Mutating a nanobody against a stress-response barrel protein

The target was a stress-response A/B barrel domain-containing protein from Alphaproteobacteria.

Target sequence, possibly a single domain: MHRHTVLFNLKEDANETQVIERLRELAALPTVVAMVLEENIVPISDNSPYKWCLIGDFNDTDAREAYEKHETHVDIIRTTFLPNISGFIMSDINF

Starting nanobody, numbered sequentially rather than by an antibody scheme: QVQLQESGGGLVQPGGSLRLSCAASGTTYIIYLMGWYRQAPGKERELVASIYGDILTEYAESVEGRFTISRDNVKNTLYLQMNSLKPEDTAMYYCRDIQLGSWGQGTQVTVSS

This is the structural model for those sequences.
């Protein structure tokens, strides 16, 4: 199993509802076993600076790479994620 | 802390080519969103090209078709291939970890006859 995690913030002028709705479409892509996109419940601070958390689970790292390269994923990254984020970090683990 | 070191700058004639390199060190992970910026004297730094993972590259309109951004994940190195160089490309070129905001020290590119 491969777990891909993205913690991110949006720019102040981003349409948050519209951005999050577009990002939720990623859950329907091939090779996605499960996906969670939810708001951080911890108040924003130096120890927890990101408002949003996206977690995707895949059968293996090859499945995660196929998702990464999928044309719909690339389009959402180009048109929705990159133009609207103010910062992000990511983690990838096998378990 | 990520450390970024640029190289490959120099003096070149109009129409020439250069390849810039940016070596990333001080990390055990691949920096996912990186880019090249440039700053001419008296101007603001401007984004020249960016790369997101292995899936998306973006270019400033002024360099599209002439410059190519790429990366080698084994060497943890970012590249900028600059072809058909023009005098207006003269600037200090900086590598940036856009994801976390770190900058390199810069490498000078000078295009003159």
């Amino acid at each position: 199993m491969h777990r891909h995690t993205v913690l991110f913030n949006l720019k102040e002028d981003a349409n948050e509802t519209q951005v999050i709705e577009r990002l939720r479409e990623l859950a329907a892509l091939p090779t996605v076993v499960a996906m969670v996109l939810e708001e951080n419940i911890v108040p924003i601070s130096d120890n927890s600076p990101y408002k949003w958390c996206l977690i995707g689970d895949f059968n293996d790292t090859d499945a995660r790479e196929a998702y990464e390269k999928h044309e719909t994923h690339v389009d959402i990254i180009r048109t929705t994620f990159l133009p609207n984020i103010s910062g992000f970090i990511m983690s990838d683990i096998n378990f | 802390q990520v450390q970024l070191q640029e190289s490959g700058g120099g003096l070149v004639q109009p129409g020439g080519s250069l390849r810039l390199s940016c070596a990333a060190s001080g990390t055990t992970y691949i920096i996912y969103l990186m880019g090249w910026y440039r700053q001419a004297p008296g101007k603001e730094r401007e984004l020249v090209a960016s790369i997101y993972g292995d899936i998306l590259t973006e270019y400033a309109e002024s360099v599209e078709g002439r410059f190519t951004i790429s990366r080698d994940n084994v060497k943890n190195t970012l590249y900028l291939q600059m072809n058909s160089l023009k005098p207006e490309d003269t600037a200090m070129y900086y590598c940036r970890d856009i994801q976390l905001g770190s900058w390199g020290q810069g490498t000078q590119v000078t295009v003159s006859s």

All structures and binding changes described here are computational predictions, not experimental observations.

The first candidate combined Y52→M in CDR2 with L100→I in CDR3, and the calculation strongly disfavored it. The nanobody's Y52 had rested against the target's I77, L82 and F88, while its L100 only grazed target F88 and I89. The variant could not be placed reliably. A flexible methionine may cover that hydrophobic patch less well than a flat ring, though the two mutations were not separated.

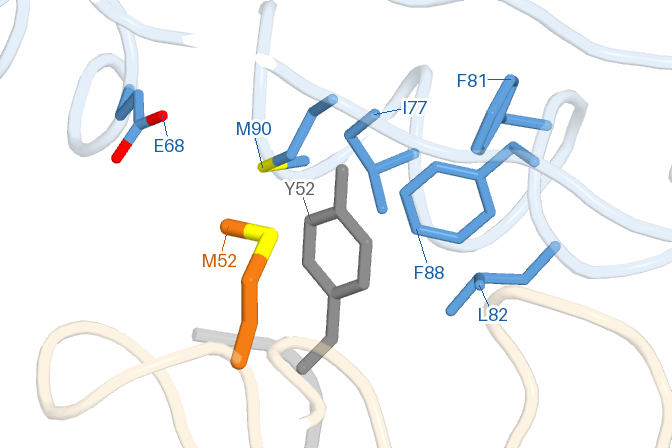
Y52→M near target I77, L82 and F88, with the old side chain gray, the new one orange and target residues blue. Here and below, any dashes link polar atoms that lie close in one sampled model; the description keeps to bonds found in a majority of the models.

Pairing I55→W in CDR2 with Q99→R in CDR3 was also heavily disfavored. Nanobody I55 had fitted against target E68, K69 and V74 in a helical region, and Q99 had lain against target F88 and hydrogen-bonded to its backbone. Both replacements are larger and could have crowded these sites, but no dependable pose emerged to show it.

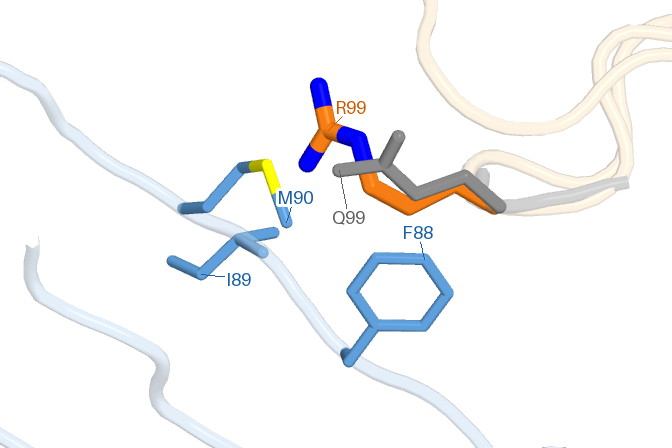
Q99→R, laid onto the parent's pose, beside target F88, I89 and M90.

The next candidate carried T28→G and M34→R in CDR1 and T57→S in CDR2. The calculation was essentially indifferent, so the parent sequence stayed. None of these positions touched the target consistently before or after, which may explain the tolerance. Nanobody Y52 gained a contact with target M90, to no evident benefit.

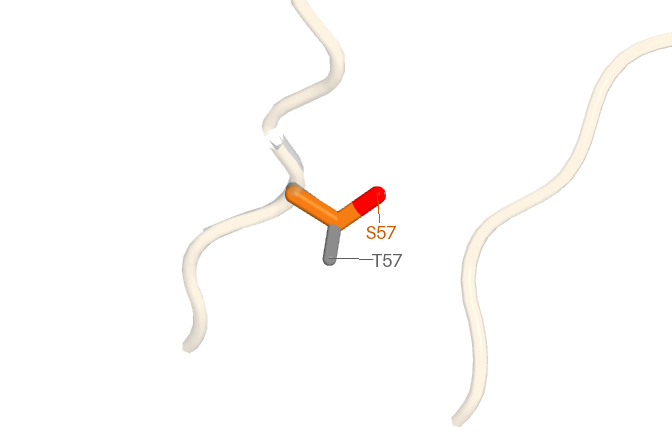
T57→S, with no target residue close enough to draw.

L56→F in CDR2 together with L100→S in CDR3 was disfavored. Nanobody L56 had leaned on target I77 and R78, and the variant had no trustworthy binding geometry. The ring may have been too bulky there, or the small polar serine may have suited the nonpolar surface of target F88 and I89 poorly.

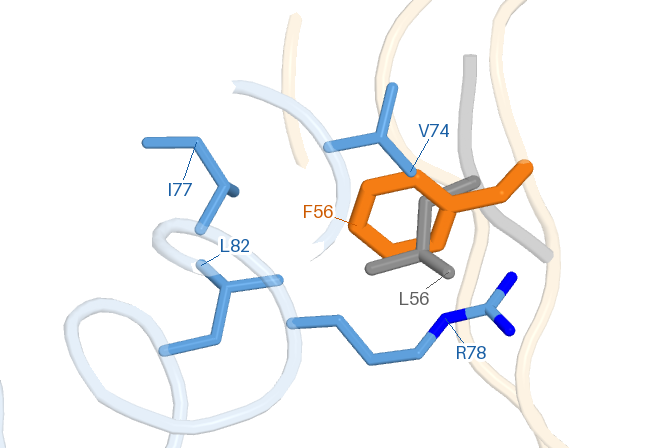
L56→F beside target V74, I77, R78 and L82.

I30→R in CDR1 and I98→L in CDR3 came next. The calculation favored them, and this candidate became the parent sequence. Neither position made a lasting contact with the target in either form, so the contacts do not explain the gain.

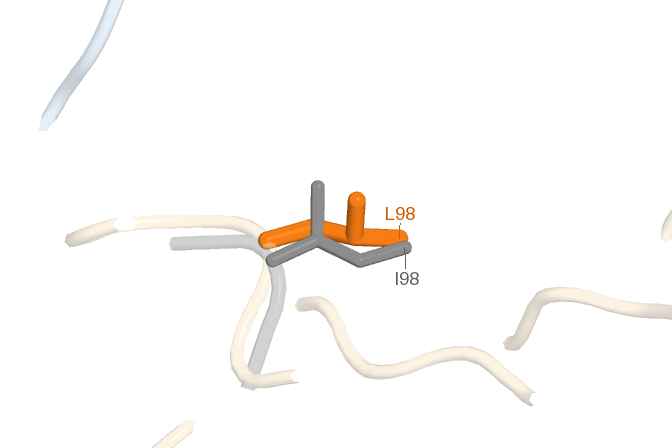
I98→L, with no target residue within drawing range.

The calculation favored L33→F in CDR1 combined with L100→F in CDR3, and both were carried forward. Nanobody F33 kept the leucine's partners, target L82 and F88. F100 settled against target I89, where the leucine had only brushed Y50 and I89. The broader rings plausibly buried more hydrophobic surface. The gain came even though nanobody Y32, in CDR1, lost its hydrogen bond and packing with target E68.

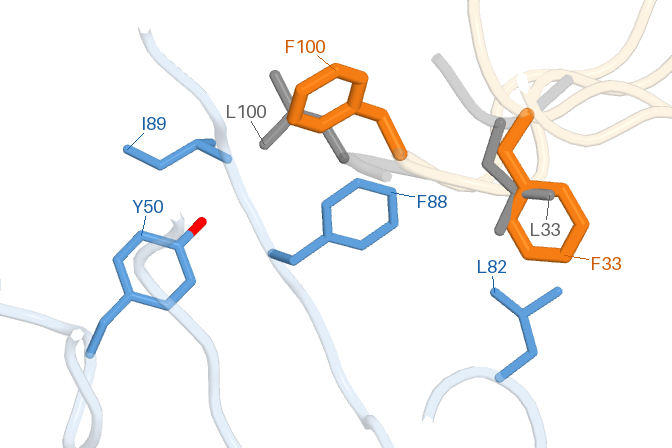
L33→F and L100→F with target Y50, L82, F88 and I89.

A candidate with F33→Y, L56→F and Q99→N was disfavored. Nanobody Y33 held on to target L82 but lost F88, perhaps because its hydroxyl fitted poorly among nonpolar side chains. N99 preserved the glutamine's packing and hydrogen bond at target F88. F56 spread across target V74, I77, R78 and L82, where the parent's leucine met only R78. Elsewhere, nanobody E58 in CDR2 formed a salt bridge with R78, and I55 lost target K69. Extra contacts did not guarantee better predicted binding.

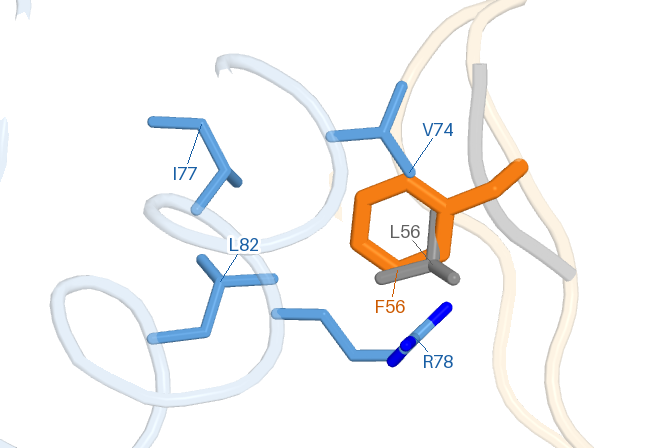
L56→F among target V74, I77, R78 and L82.

I31→L and F33→L, both in CDR1, were disfavored as a pair. Position 31 stayed clear of the target. Nanobody L33 still reached target L82 and F88, and Y32 regained its hydrogen bond to target E68. With the same partners retained, the loss may reflect leucine covering them less fully than phenylalanine.

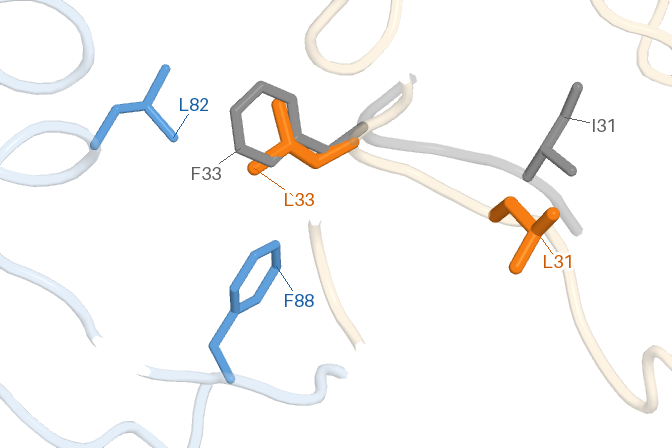
F33→L and I31→L, shown with target L82 and F88.

Y32→F with L56→K was strongly disfavored by the calculation. In the parent sequence, nanobody Y32 lay against target M90 and L56 against target R78. The variant's position on the target was uncertain. A lysine would bring positive charge close to that arginine, so repulsion is one possible cause.

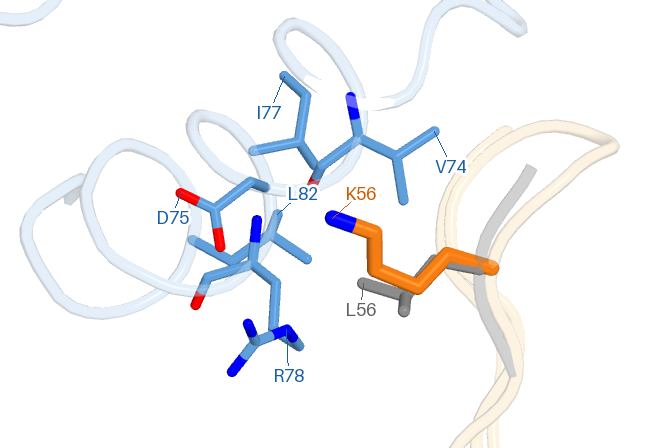
L56→K, superimposed on the parent's pose, near target V74, I77, R78 and L82.

The next candidate joined I31→L, Y32→F and T57→S. It was favored and became the parent sequence. Nanobody F32 kept target M90 and added F88, while positions 31 and 57 remained out of contact. Dropping a hydroxyl that no longer bonded to target E68 may have let the ring settle onto nonpolar surface, although no variant isolated it. The result also points to L56→K as the likelier problem in the preceding candidate, and to F33→L in the one before.

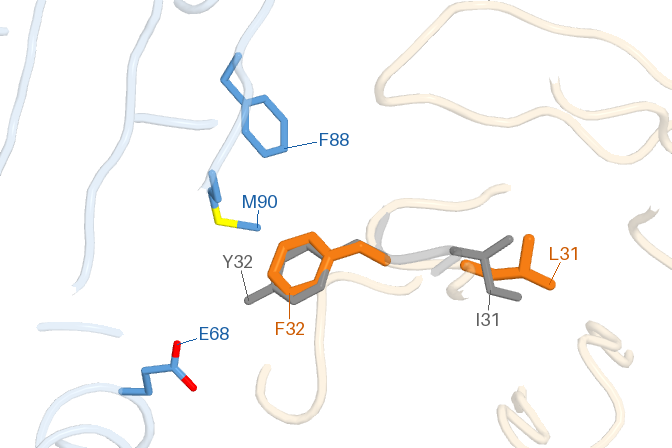
Y32→F and I31→L with target E68, F88 and M90.

The calculation weighed heavily against F32→V, I55→M and L56→A in combination. Nanobody F32 had covered target F88 and M90, I55 had met E68, K69 and V74, and L56 had met R78. No convincing complex was predicted. Valine and alanine remove hydrophobic bulk and methionine adds flexibility, so several contacts may have loosened at once.

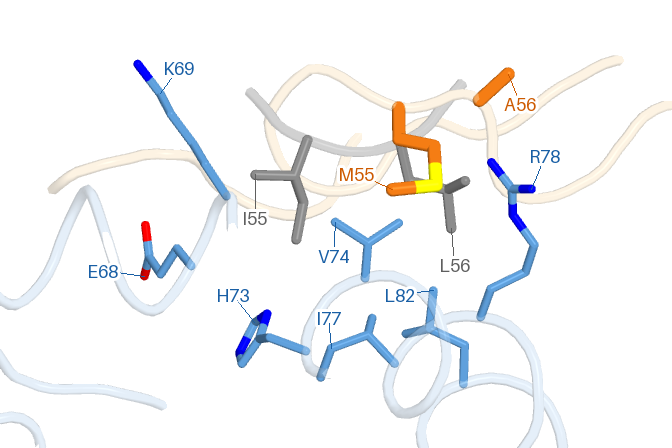
I55→M and L56→A near target E68, K69, V74, I77 and R78.

F32→L, Q99→G and F100→L were strongly disfavored together. Nanobody L32 still touched target F88 and M90. G99 hydrogen-bonded to F88 backbone to backbone but lacked the glutamine's packing, and L100 merely skimmed target Y50, F88 and I89 in place of the ring's firm contact with I89. Nanobody F33 picked up target I85, but that apparently could not offset thinner coverage of the target's strand.

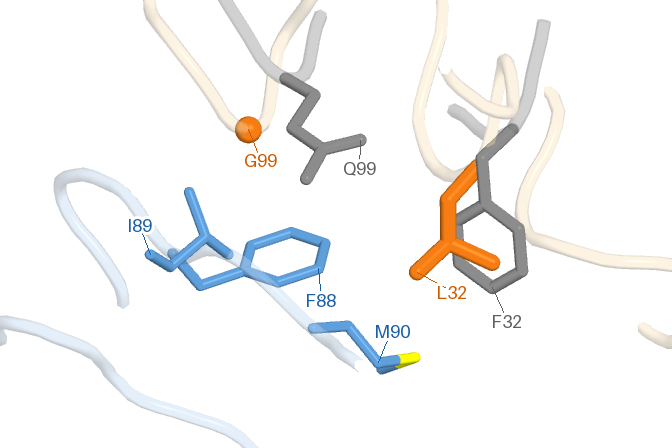
F32→L and Q99→G beside target F88, I89 and M90.

Combining F32→T with E58→H gave another strongly disfavored candidate. In this parent sequence, nanobody E58 rested against target R78, and F32 against F88 and M90. The variant found no well-defined pose. Threonine is a small, polar substitute for a ring, and histidine gives up the negative charge that complements arginine, so either could have contributed.

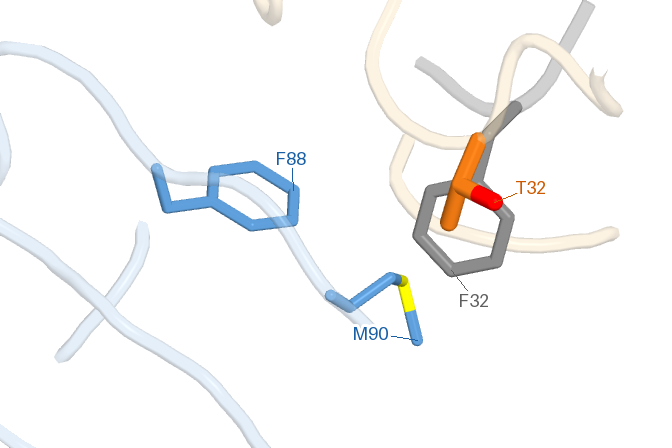
F32→T next to target F88 and M90.

The calculation also sharply disfavored F32→L, Y52→L and E58→D together, and could not position the variant with confidence. The mutations removed both the ring over target F88 and M90 and the ring over I77, L82 and F88. Aspartate kept the charge facing target R78 but shortened its reach. Similar chemistry in smaller side chains may not have been enough.

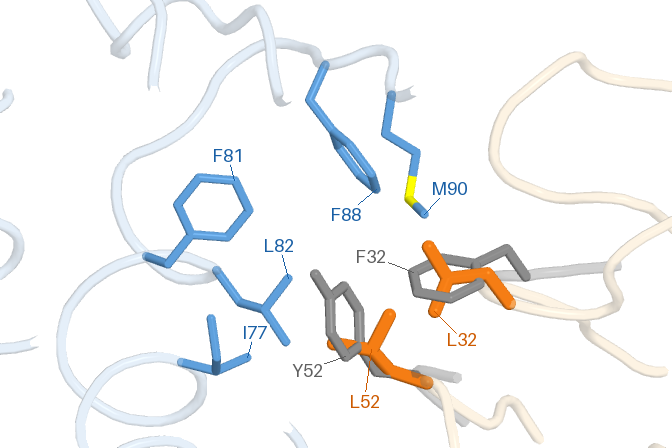
Y52→L and F32→L with target I77, L82, F88 and M90.

Y52→F paired with L56→R was heavily disfavored. Phenylalanine retained the ring that had met target I77, L82 and F88, so suspicion falls more on the arginine, which replaced a leucine touching target R78. That echoes L56→K, but without a reliable pose, a role for the tyrosine's hydroxyl cannot be excluded.

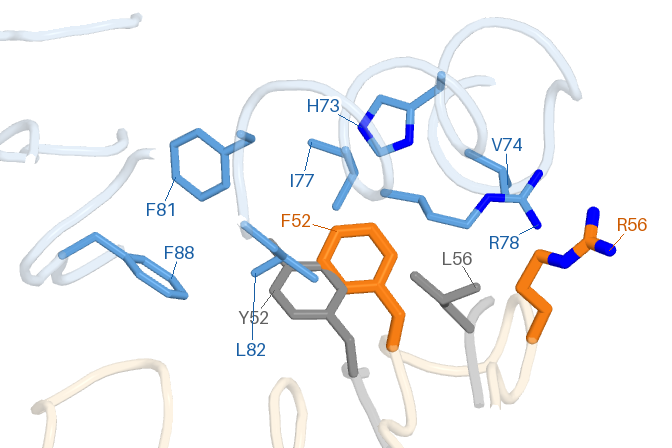
Y52→F and L56→R near target I77, R78, L82 and F88.

A candidate carrying I55→K and F100→V was strongly disfavored. Nanobody K55 lost the isoleucine's hold on target E68, K69 and V74, and V100 only glanced off target Y50, F88 and I89. Nanobody F32 also lost F88. Q99 gained a backbone-to-backbone hydrogen bond with F88, and R30 formed a salt bridge with target D92 while approaching the like-charged R64. The new polar interactions seemingly did not repay the lost packing.

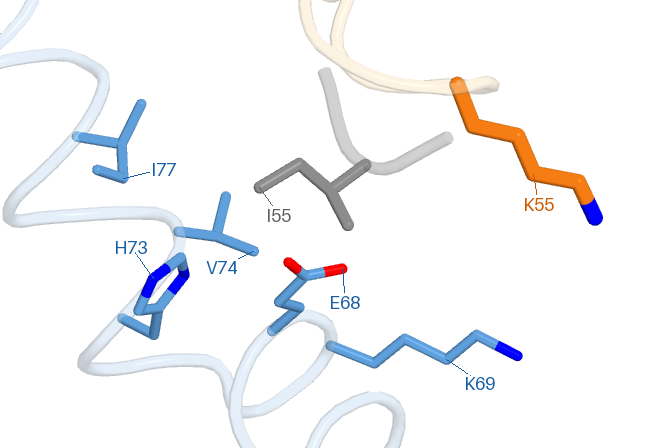
I55→K beside target E68, K69, H73, V74 and I77.

The best design overall carried I30→R, I31→L, Y32→F, L33→F, T57→S, I98→L and L100→F. The calculation favored it over the starting nanobody by a wide margin, with moderate confidence in the predicted interface.

Final sequence: QVQLQESGGGLVQPGGSLRLSCAASGTTYRLFFMGWYRQAPGKERELVASIYGDILSEYAESVEGRFTISRDNVKNTLYLQMNSLKPEDTAMYYCRDLQFGSWGQGTQVTVSS

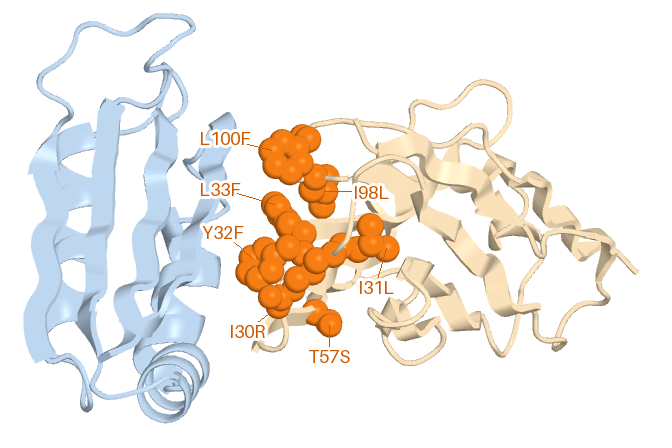
The final complex, with the target pale blue, the nanobody pale orange and side chains that differ from the start as orange spheres.

For this target, the predictions favor aromatic coverage of the hydrophobic surface around F88. On the nanobody, that means F32 against target F88 and M90, F33 against L82 and F88, Y52 against I77, L82 and F88, and F100 against I89. Q99 adds packing and a hydrogen bond to the backbone of target F88. Along the target's helical surface, they favor medium-sized aliphatic side chains, with I55 against E68, K69 and V74 and L56 against R78, which the acidic E58 also meets.

The predictions argue against shrinking those rings, putting positive charge at nanobody positions 55, 56 or 99, adding bulky rings at 55 or 56, or trading hydrophobic packing for new polar contacts. Because the mutations always came in groups, the overall pattern is better supported than any single substitution.